# A helical minibinder against a Pedobacter BON domain protein

The target is a BON domain-containing protein from an unclassified Pedobacter, possibly a single domain of it.

Target sequence: MVIATTLFFVGCKPKDADLQAAIQTKEAAGITVAVAKGDVTLTGEVADDAAKAKAEEIAKAEKGVKSVINSLTIKQEKPVVIAEDQF

Starting binder, 94 residues: SSINYYAPLFQAELQANDAAEASIEAEAKKLSKKSKKKLKKVIKKNDKKRDKISKKGVKAINKGDEKGAKKSIQELAKVTIELEKEAMAIILAD

Here is the predicted structure of the unmutated complex.
């Protein structure tokens, strides 16, 4: 059977690839960008809520973006301390 | 959190639908002009259904609406199956 069907990247048409690359180059390291017909999903870890919000704004600003799902997580390197009285 | 669980699942379903369309477009290149026109209408119908579901699914996932997210994933998978079935019928009839 023809191999042409195996040459299709899963969900990666030329327009989606261009949009993914445009967003990816602007996003901070550690952020993964996926695109399907202008629907963007952000995954990975960021340092804080400000970085998470910034990544979403970068994606939304790109021409051709229809929607953004922000699935970024905040990196937590230490356990949360009970803060009622600082130890 | 529900966003982190459903977001990659929904993205995978969007990409599966896109891949099915791309495969159908590749198959269409060697078909009759009449069959190409029929496939174009099928793809257009899929695009409308897919876009409607995507709007609802994105909203549900971003709001943490677990039931809405799950429903949208299931609906999108069903639309992809419908696309494949309709396209196969046209391809085989050519």
């Amino acid at each position: 059977m023809v191999i042409a069907t195996t040459l299709f990247f899963v969900g990666c048409k030329p327009k989606d690839a261009d949009l993914q690359a445009a967003i990816q180059t602007k996003e901070a390291a550690g952020i993964t960008v996926a695109v399907a017909k202008g629907d963007v999903t952000l995954t990975g870890e960021v340092a804080d809520d400000a970085a998470k919000a910034k990544a979403e704004e970068i994606a939304k600003a790109e021409k051709g973006v229809k929607s953004v799902i922000n699935s970024l997580t905040i990196k937590q390197e230490k356990p949360v301390v009970i803060a009622e009285d600082q130890f | 959190s529900s966003i982190n669980y459903y977001a990659p699942l929904f993205q995978a379903e969007l990409q599966a639908n896109d891949a099915a369309e791309a495969s159908i477009e590749a198959e269409a290149k060697k078909l009759s002009k009449k069959s190409k026109k029929k496939l174009k209408k099928v793809i257009k119908k899929n695009d409308k259904k897919r876009d409607k579901i995507s709007k609802k699914g994105v909203k549900a996932i971003n709001k943490g609406d677990e039931k809405g997210a799950k429903k949208s994933i299931q609906e999108l998978a069903k639309v992809t199956i419908e696309l494949e079935k309709e396209a196969m019928a046209i391809i085989l009839a050519d």

The site lies mostly on the target's strands, where Ala34, Ala36, Thr41 and Ile69 offer packing surface near Asp39. The target's loops add Lys13, Lys37, Lys66 and Ser71. All structures and binding outcomes here are computational estimates, and none has been measured. Each design modifies the best so far, called the incumbent. Residues belong to the binder unless assigned to the target.

## Where the helices meet the strands

Design 1 puts leucine in place of Phe10 and tyrosine in place of Ile61. Following these swaps, predicted binding is sharply reduced. In the incumbent, Ile61 on helix 2 rests against target Ile69, which Phe10 on helix 1 grazes. Tyrosine may crowd this hydrophobic spot, but no reliable pose emerges and the swaps cannot be separated.

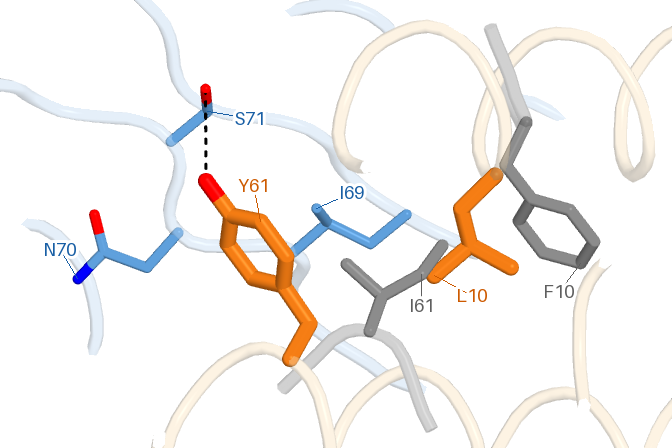
Tyrosine for Ile61 and leucine for Phe10 beside target Ile69, Asn70 and Ser71, with old side chains gray, new ones orange and target residues blue. Dashes in these pictures mark polar contacts in a single prediction; the description keeps to bonds found in a majority of the models.

Design 2, with glutamate in place of Arg50, is predicted to be a much weaker binder than the incumbent. From helix 2, arginine hydrogen-bonds to the target's Ala36 backbone and forms a salt bridge with its Asp39, while lying against the similarly charged target Lys37. Glutamate keeps only the lysine packing and sets a negative charge near target Asp39, probably turning attraction into repulsion.

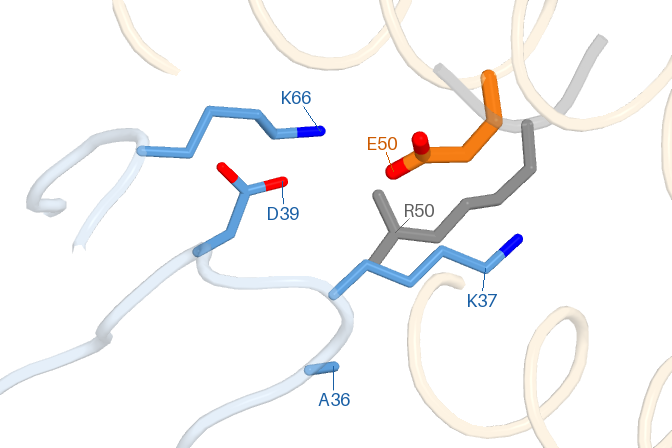
Glutamate for Arg50, with target Ala36, Lys37, Asp39 and Lys66.

Design 3 has glycine in place of Ala7, glutamate in place of Asp18 and lysine in place of Asn62. My read is a large predicted loss in affinity. Previously, Ala7 skims the site, Asp18 leans on target Lys37 near target Asp16, and Asn62 hydrogen-bonds to the target's Val68 backbone. Glycine may loosen helix 1, though the new complex is too uncertain to show a cause.

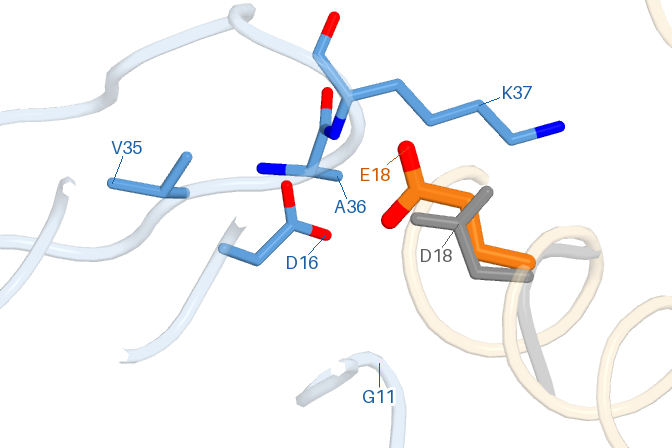
Glutamate for Asp18, overlaid on the earlier pose, near target Asp16, Ala36 and Lys37.

Introduced in design 4, threonine in place of Asn4 and isoleucine in place of Val58 are a setback for modelled binding. Position 4 loses its hydrogen bond to target Ser71. Isoleucine retains valine's packing against target Ser67 and Ile69 and also reaches target Asp39. Either the missing bond or the added bulk could be responsible.

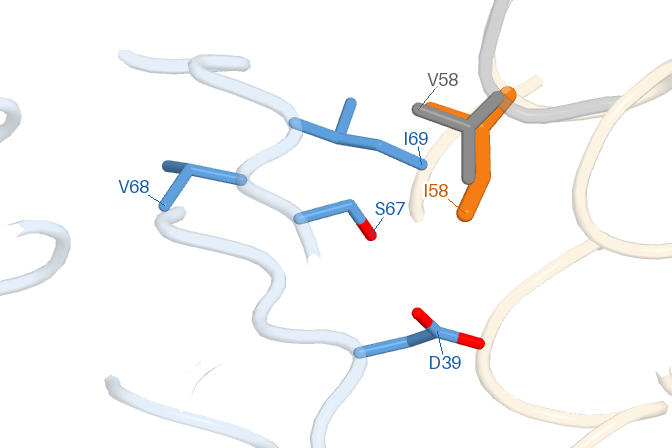
Isoleucine for Val58, with target Asp39, Ser67, Val68 and Ile69.

Design 5 carries glutamate in place of Gln11, alanine in place of Asp51 and leucine in place of Ile61. Predicted outcome: far looser than the incumbent, with no dependable pose. The swaps alter Gln11, which hydrogen-bonds to target Thr41, remove the acid paired with target Lys66, and reshape a side chain touching target Ile69. Their individual costs are unresolved.

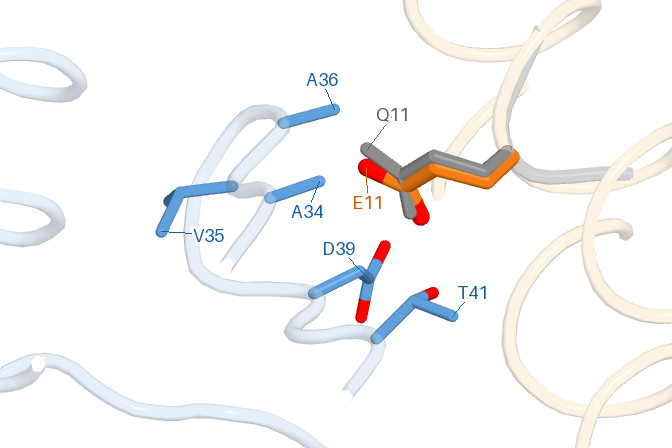
Glutamate for Gln11, overlaid on the earlier pose, near target Ala34, Asp39 and Thr41.

With arginine in place of Val58 in design 6, computed binding falls steeply. Valine fits against target Ser67 and Ile69, whereas the variant cannot be placed with confidence. A long, charged side chain probably suits this compact packing position poorly.

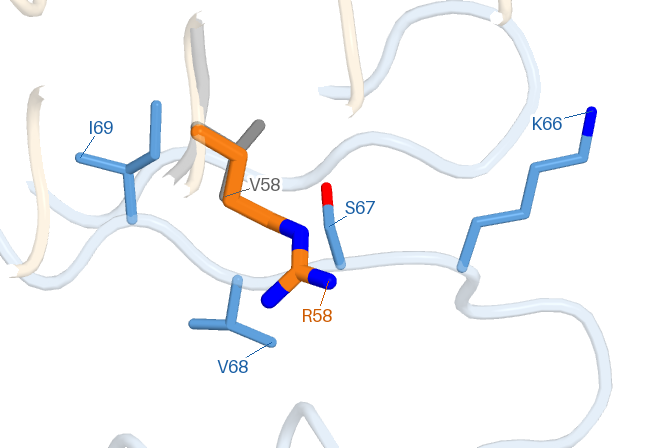
Arginine for Val58, overlaid on the earlier pose, beside target Lys66, Ser67, Val68 and Ile69.

Design 7, with valine in place of Gln15 and phenylalanine in place of both Ala19 and Asp51, is expected to bind far more weakly. Gln15 and Ala19 have little or no target contact, but Asp51 forms a salt bridge with target Lys66. Exposed hydrophobic groups or the lost charge could hurt; there is no trustworthy pose to decide between them.

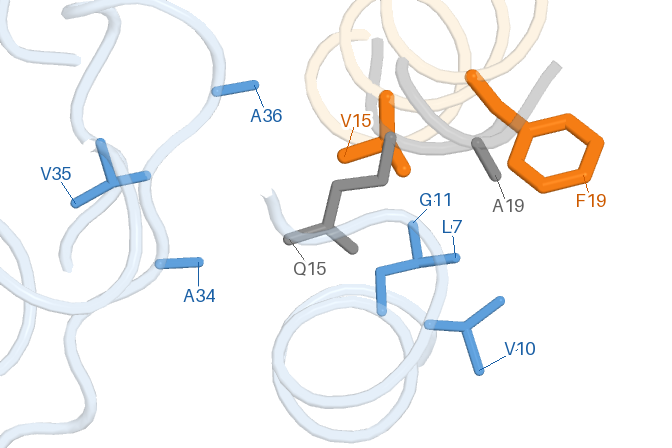
Valine for Gln15 and phenylalanine for Ala19, with target Val10, Gly11, Val35 and Ala36.

Design 8 puts proline in place of Gln11, and I read the prediction as a large loss in affinity. Glutamine lies against target Ala34 and Thr41 and hydrogen-bonds to the latter. Proline cannot supply that bond and probably distorts helix 1. No convincing complex results, and the starting binder is still the incumbent.

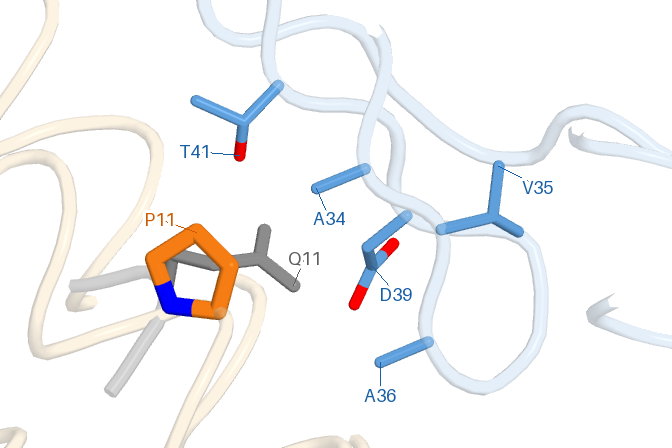
Proline for Gln11, with target Ala34, Ala36, Asp39 and Thr41.

## Around target Lys37 and Asp39, and the periphery

Design 9 introduces threonine in place of Ala22, lysine in place of Glu27 and asparagine in place of Arg50, together an improvement for predicted binding. Position 22 still only brushes target Lys13, and position 27 makes no lasting contact. Asn50 gives up arginine's hydrogen bond and salt bridge but stays against target Lys37 without repelling it. Asn17 now hydrogen-bonds to that lysine, and Phe10 settles onto target Ile69. Charge relief is a plausible cause, though no swap is isolated. All three carry forward.

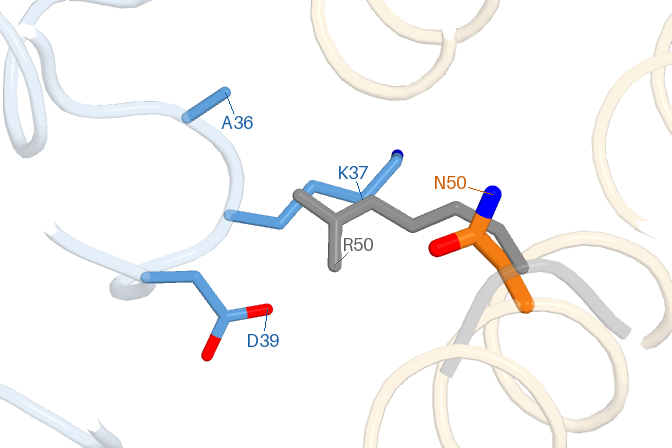
Asparagine for Arg50, with target Ala36, Lys37 and Asp39.

Design 10 has glutamate in place of Leu14 and leucine in place of Ile61. Predicted outcome: tighter than the incumbent. On helix 1, position 14 shifts from target Ala36 to target Lys37 while still touching target Asp39. Nearness to the lysine may outweigh the meeting of two acids. Leu61 maintains contact with target Ile69, now joined by Ile3, while Glu21 loses its salt bridge to target Lys37. Both swaps are kept.

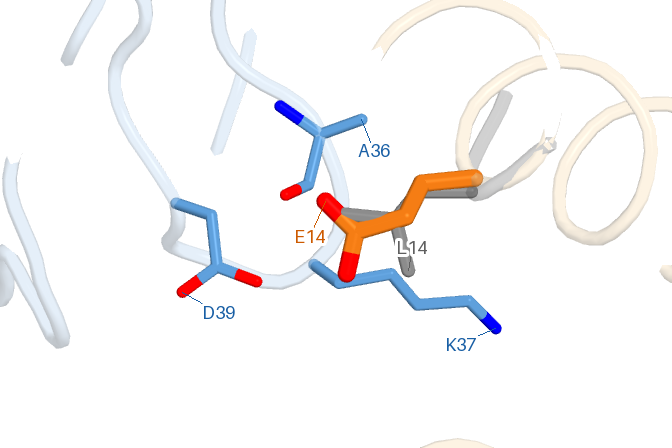
Glutamate for Leu14, with target Ala36, Lys37 and Asp39.

With leucine in place of Lys29 in design 11, predicted binding is essentially unaltered. Neither side chain steadily engages the target from this part of helix 1, which likely explains the indifference. The incumbent keeps Lys29.

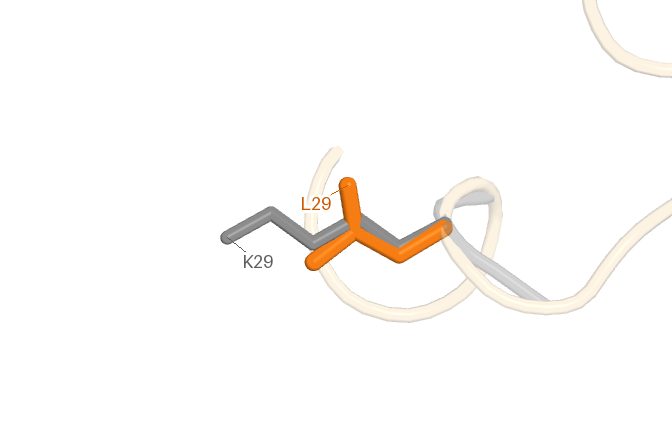
Leucine for Lys29, with the old binder overlaid on the new pose and no target residue near enough to draw.

Design 12, with alanine in place of Ile3 and arginine in place of Ser54, is modelled as a much weaker binder. Position 3 trades packing against target Ile69 for a backbone hydrogen bond to target Ser71. Where serine hardly reaches target Asp39, arginine forms a salt bridge, but it also approaches target Lys66. Lost packing or added repulsion may outweigh the new bonds, and both swaps are dropped.

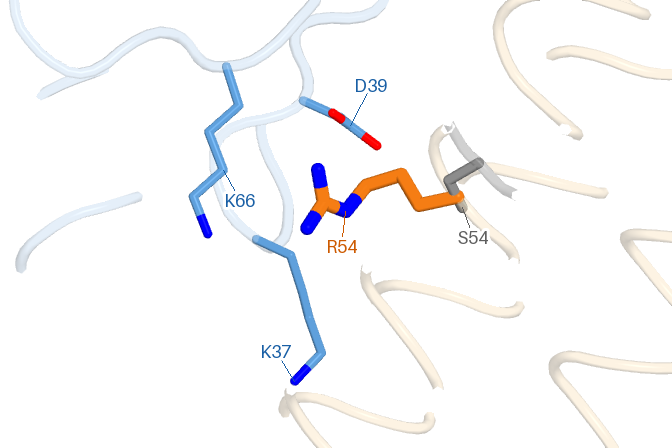
Arginine for Ser54, with target Lys37, Asp39 and Lys66.

Design 13 puts serine in place of Asn50. My read is a predicted gain in affinity. Asparagine merely rests against target Lys37, whereas serine hydrogen-bonds to it, and Val58 gains contact with target Asp39. The small hydroxyl-bearing side chain seems to fit well enough to offset two losses: Asp51's salt bridge to target Lys66 and Asn62's bond to the target's Val68 backbone. This becomes the incumbent.

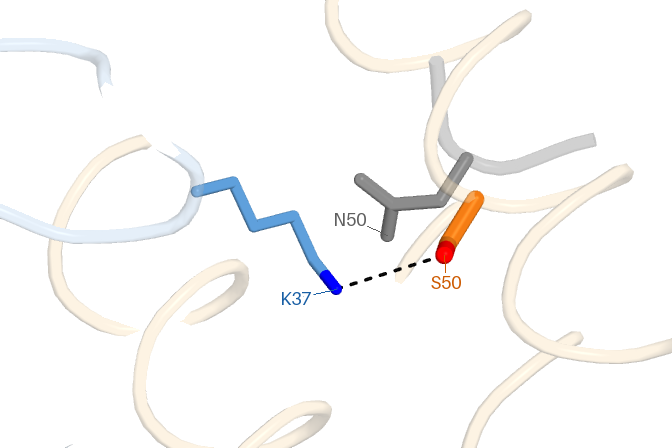
Serine for Asn50, beside target Lys37.

## The middle of helix 1

Introduced in design 14, glycine in place of Glu14 is a major setback for computed binding. Packing against target Lys37 and Asp39 dwindles to glancing contact with target Ala36 and Lys37, and Asn62's restored hydrogen bond does not compensate. Removing the side chain probably leaves a gap and may also destabilize the helix.

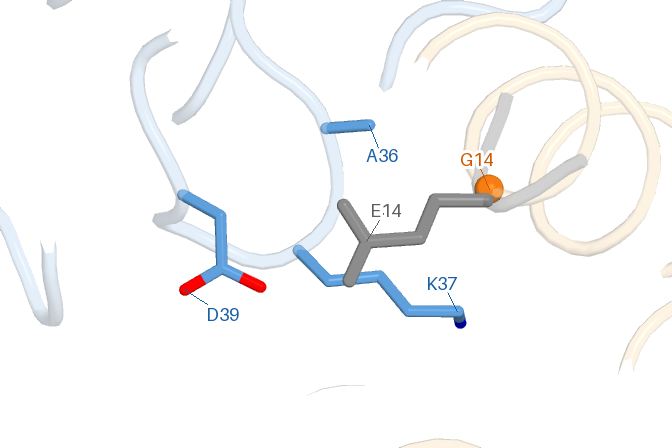
Glycine for Glu14, with target Ala36, Lys37 and Asp39.

Design 15 carries leucine in place of Phe10, threonine in place of Glu14 and glutamine in place of Glu21. Expected outcome: far looser than the incumbent. Leu10 loses touch with target Ile69, Thr14 sits against target Ala36 and Lys37, and Gln21 reduces a salt bridge with target Lys13 to a hydrogen bond. Gln11 and Gln15 gain bonds to the target's Val35 backbone, but Asn4 and Asn17 lose their hydrogen bonds. Lost packing and lost charge may both contribute.

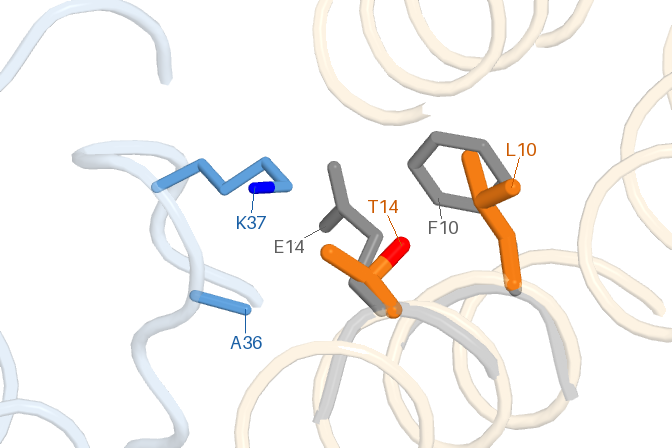
Threonine for Glu14 and leucine for Phe10, with the old binder overlaid on the new pose, near target Ala36 and Lys37.

With leucine back in place of Glu14 in design 16, predicted binding is greatly reduced. Leucine returns to target Ala36 and leaves target Lys37 and Asp39, although Asp47 and Asp51 regain salt bridges with target Lys37 and Lys66. This lone reversal supports a real role for glutamate in the model, perhaps because its charge complements the lysine beside it.

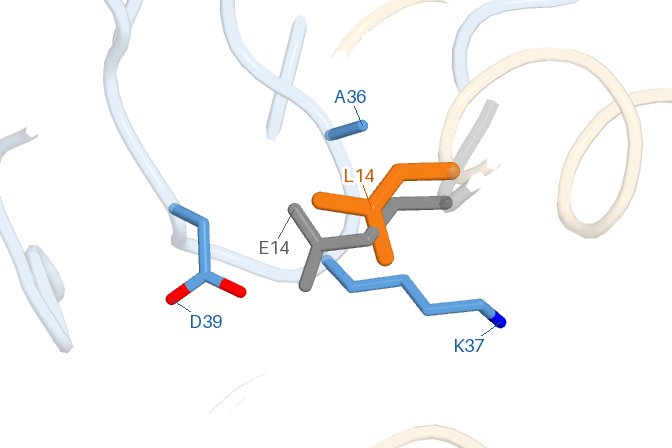
Leucine for Glu14, with target Ala36, Lys37 and Asp39.

## The whole interface

Design 13 is the best overall, with a confidently modelled interface and predicted binding far better than the start. It carries Glu14, Thr22, Lys27, Ser50 and Leu61.

Final binder: SSINYYAPLFQAEEQANDAAETSIEAKAKKLSKKSKKKLKKVIKKNDKKSDKISKKGVKALNKGDEKGAKKSIQELAKVTIELEKEAMAIILAD

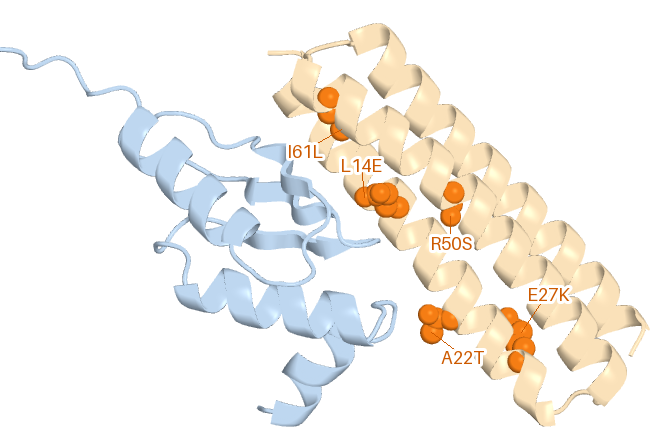
The final complex, with the target pale blue, the binder pale orange and side chains that differ from the start as orange spheres.

The predictions favor surrounding target Lys37 with acidic and polar groups: Glu14, Asn17, Asp18 and a small, neutral Ser50. Single swaps give the clearest support to positions 14 and 50. The favored model also covers target Ile69 with hydrophobic Ile3, Phe10, Val58 and Leu61. Gln11 and Asn4 hydrogen-bond to target Thr41 and Ser71, and Glu21 pairs with target Lys13, though evidence for most of these positions comes from combined swaps.

The predictions disfavor glycine or leucine at 14, glutamate at 50, arginine at 58 and proline at 11. They also suggest judging each charge by all its neighbors: with target Asp39 close to target Lys37 and Lys66, an acid suits position 14 but not 50, and an extra salt bridge need not make a better design.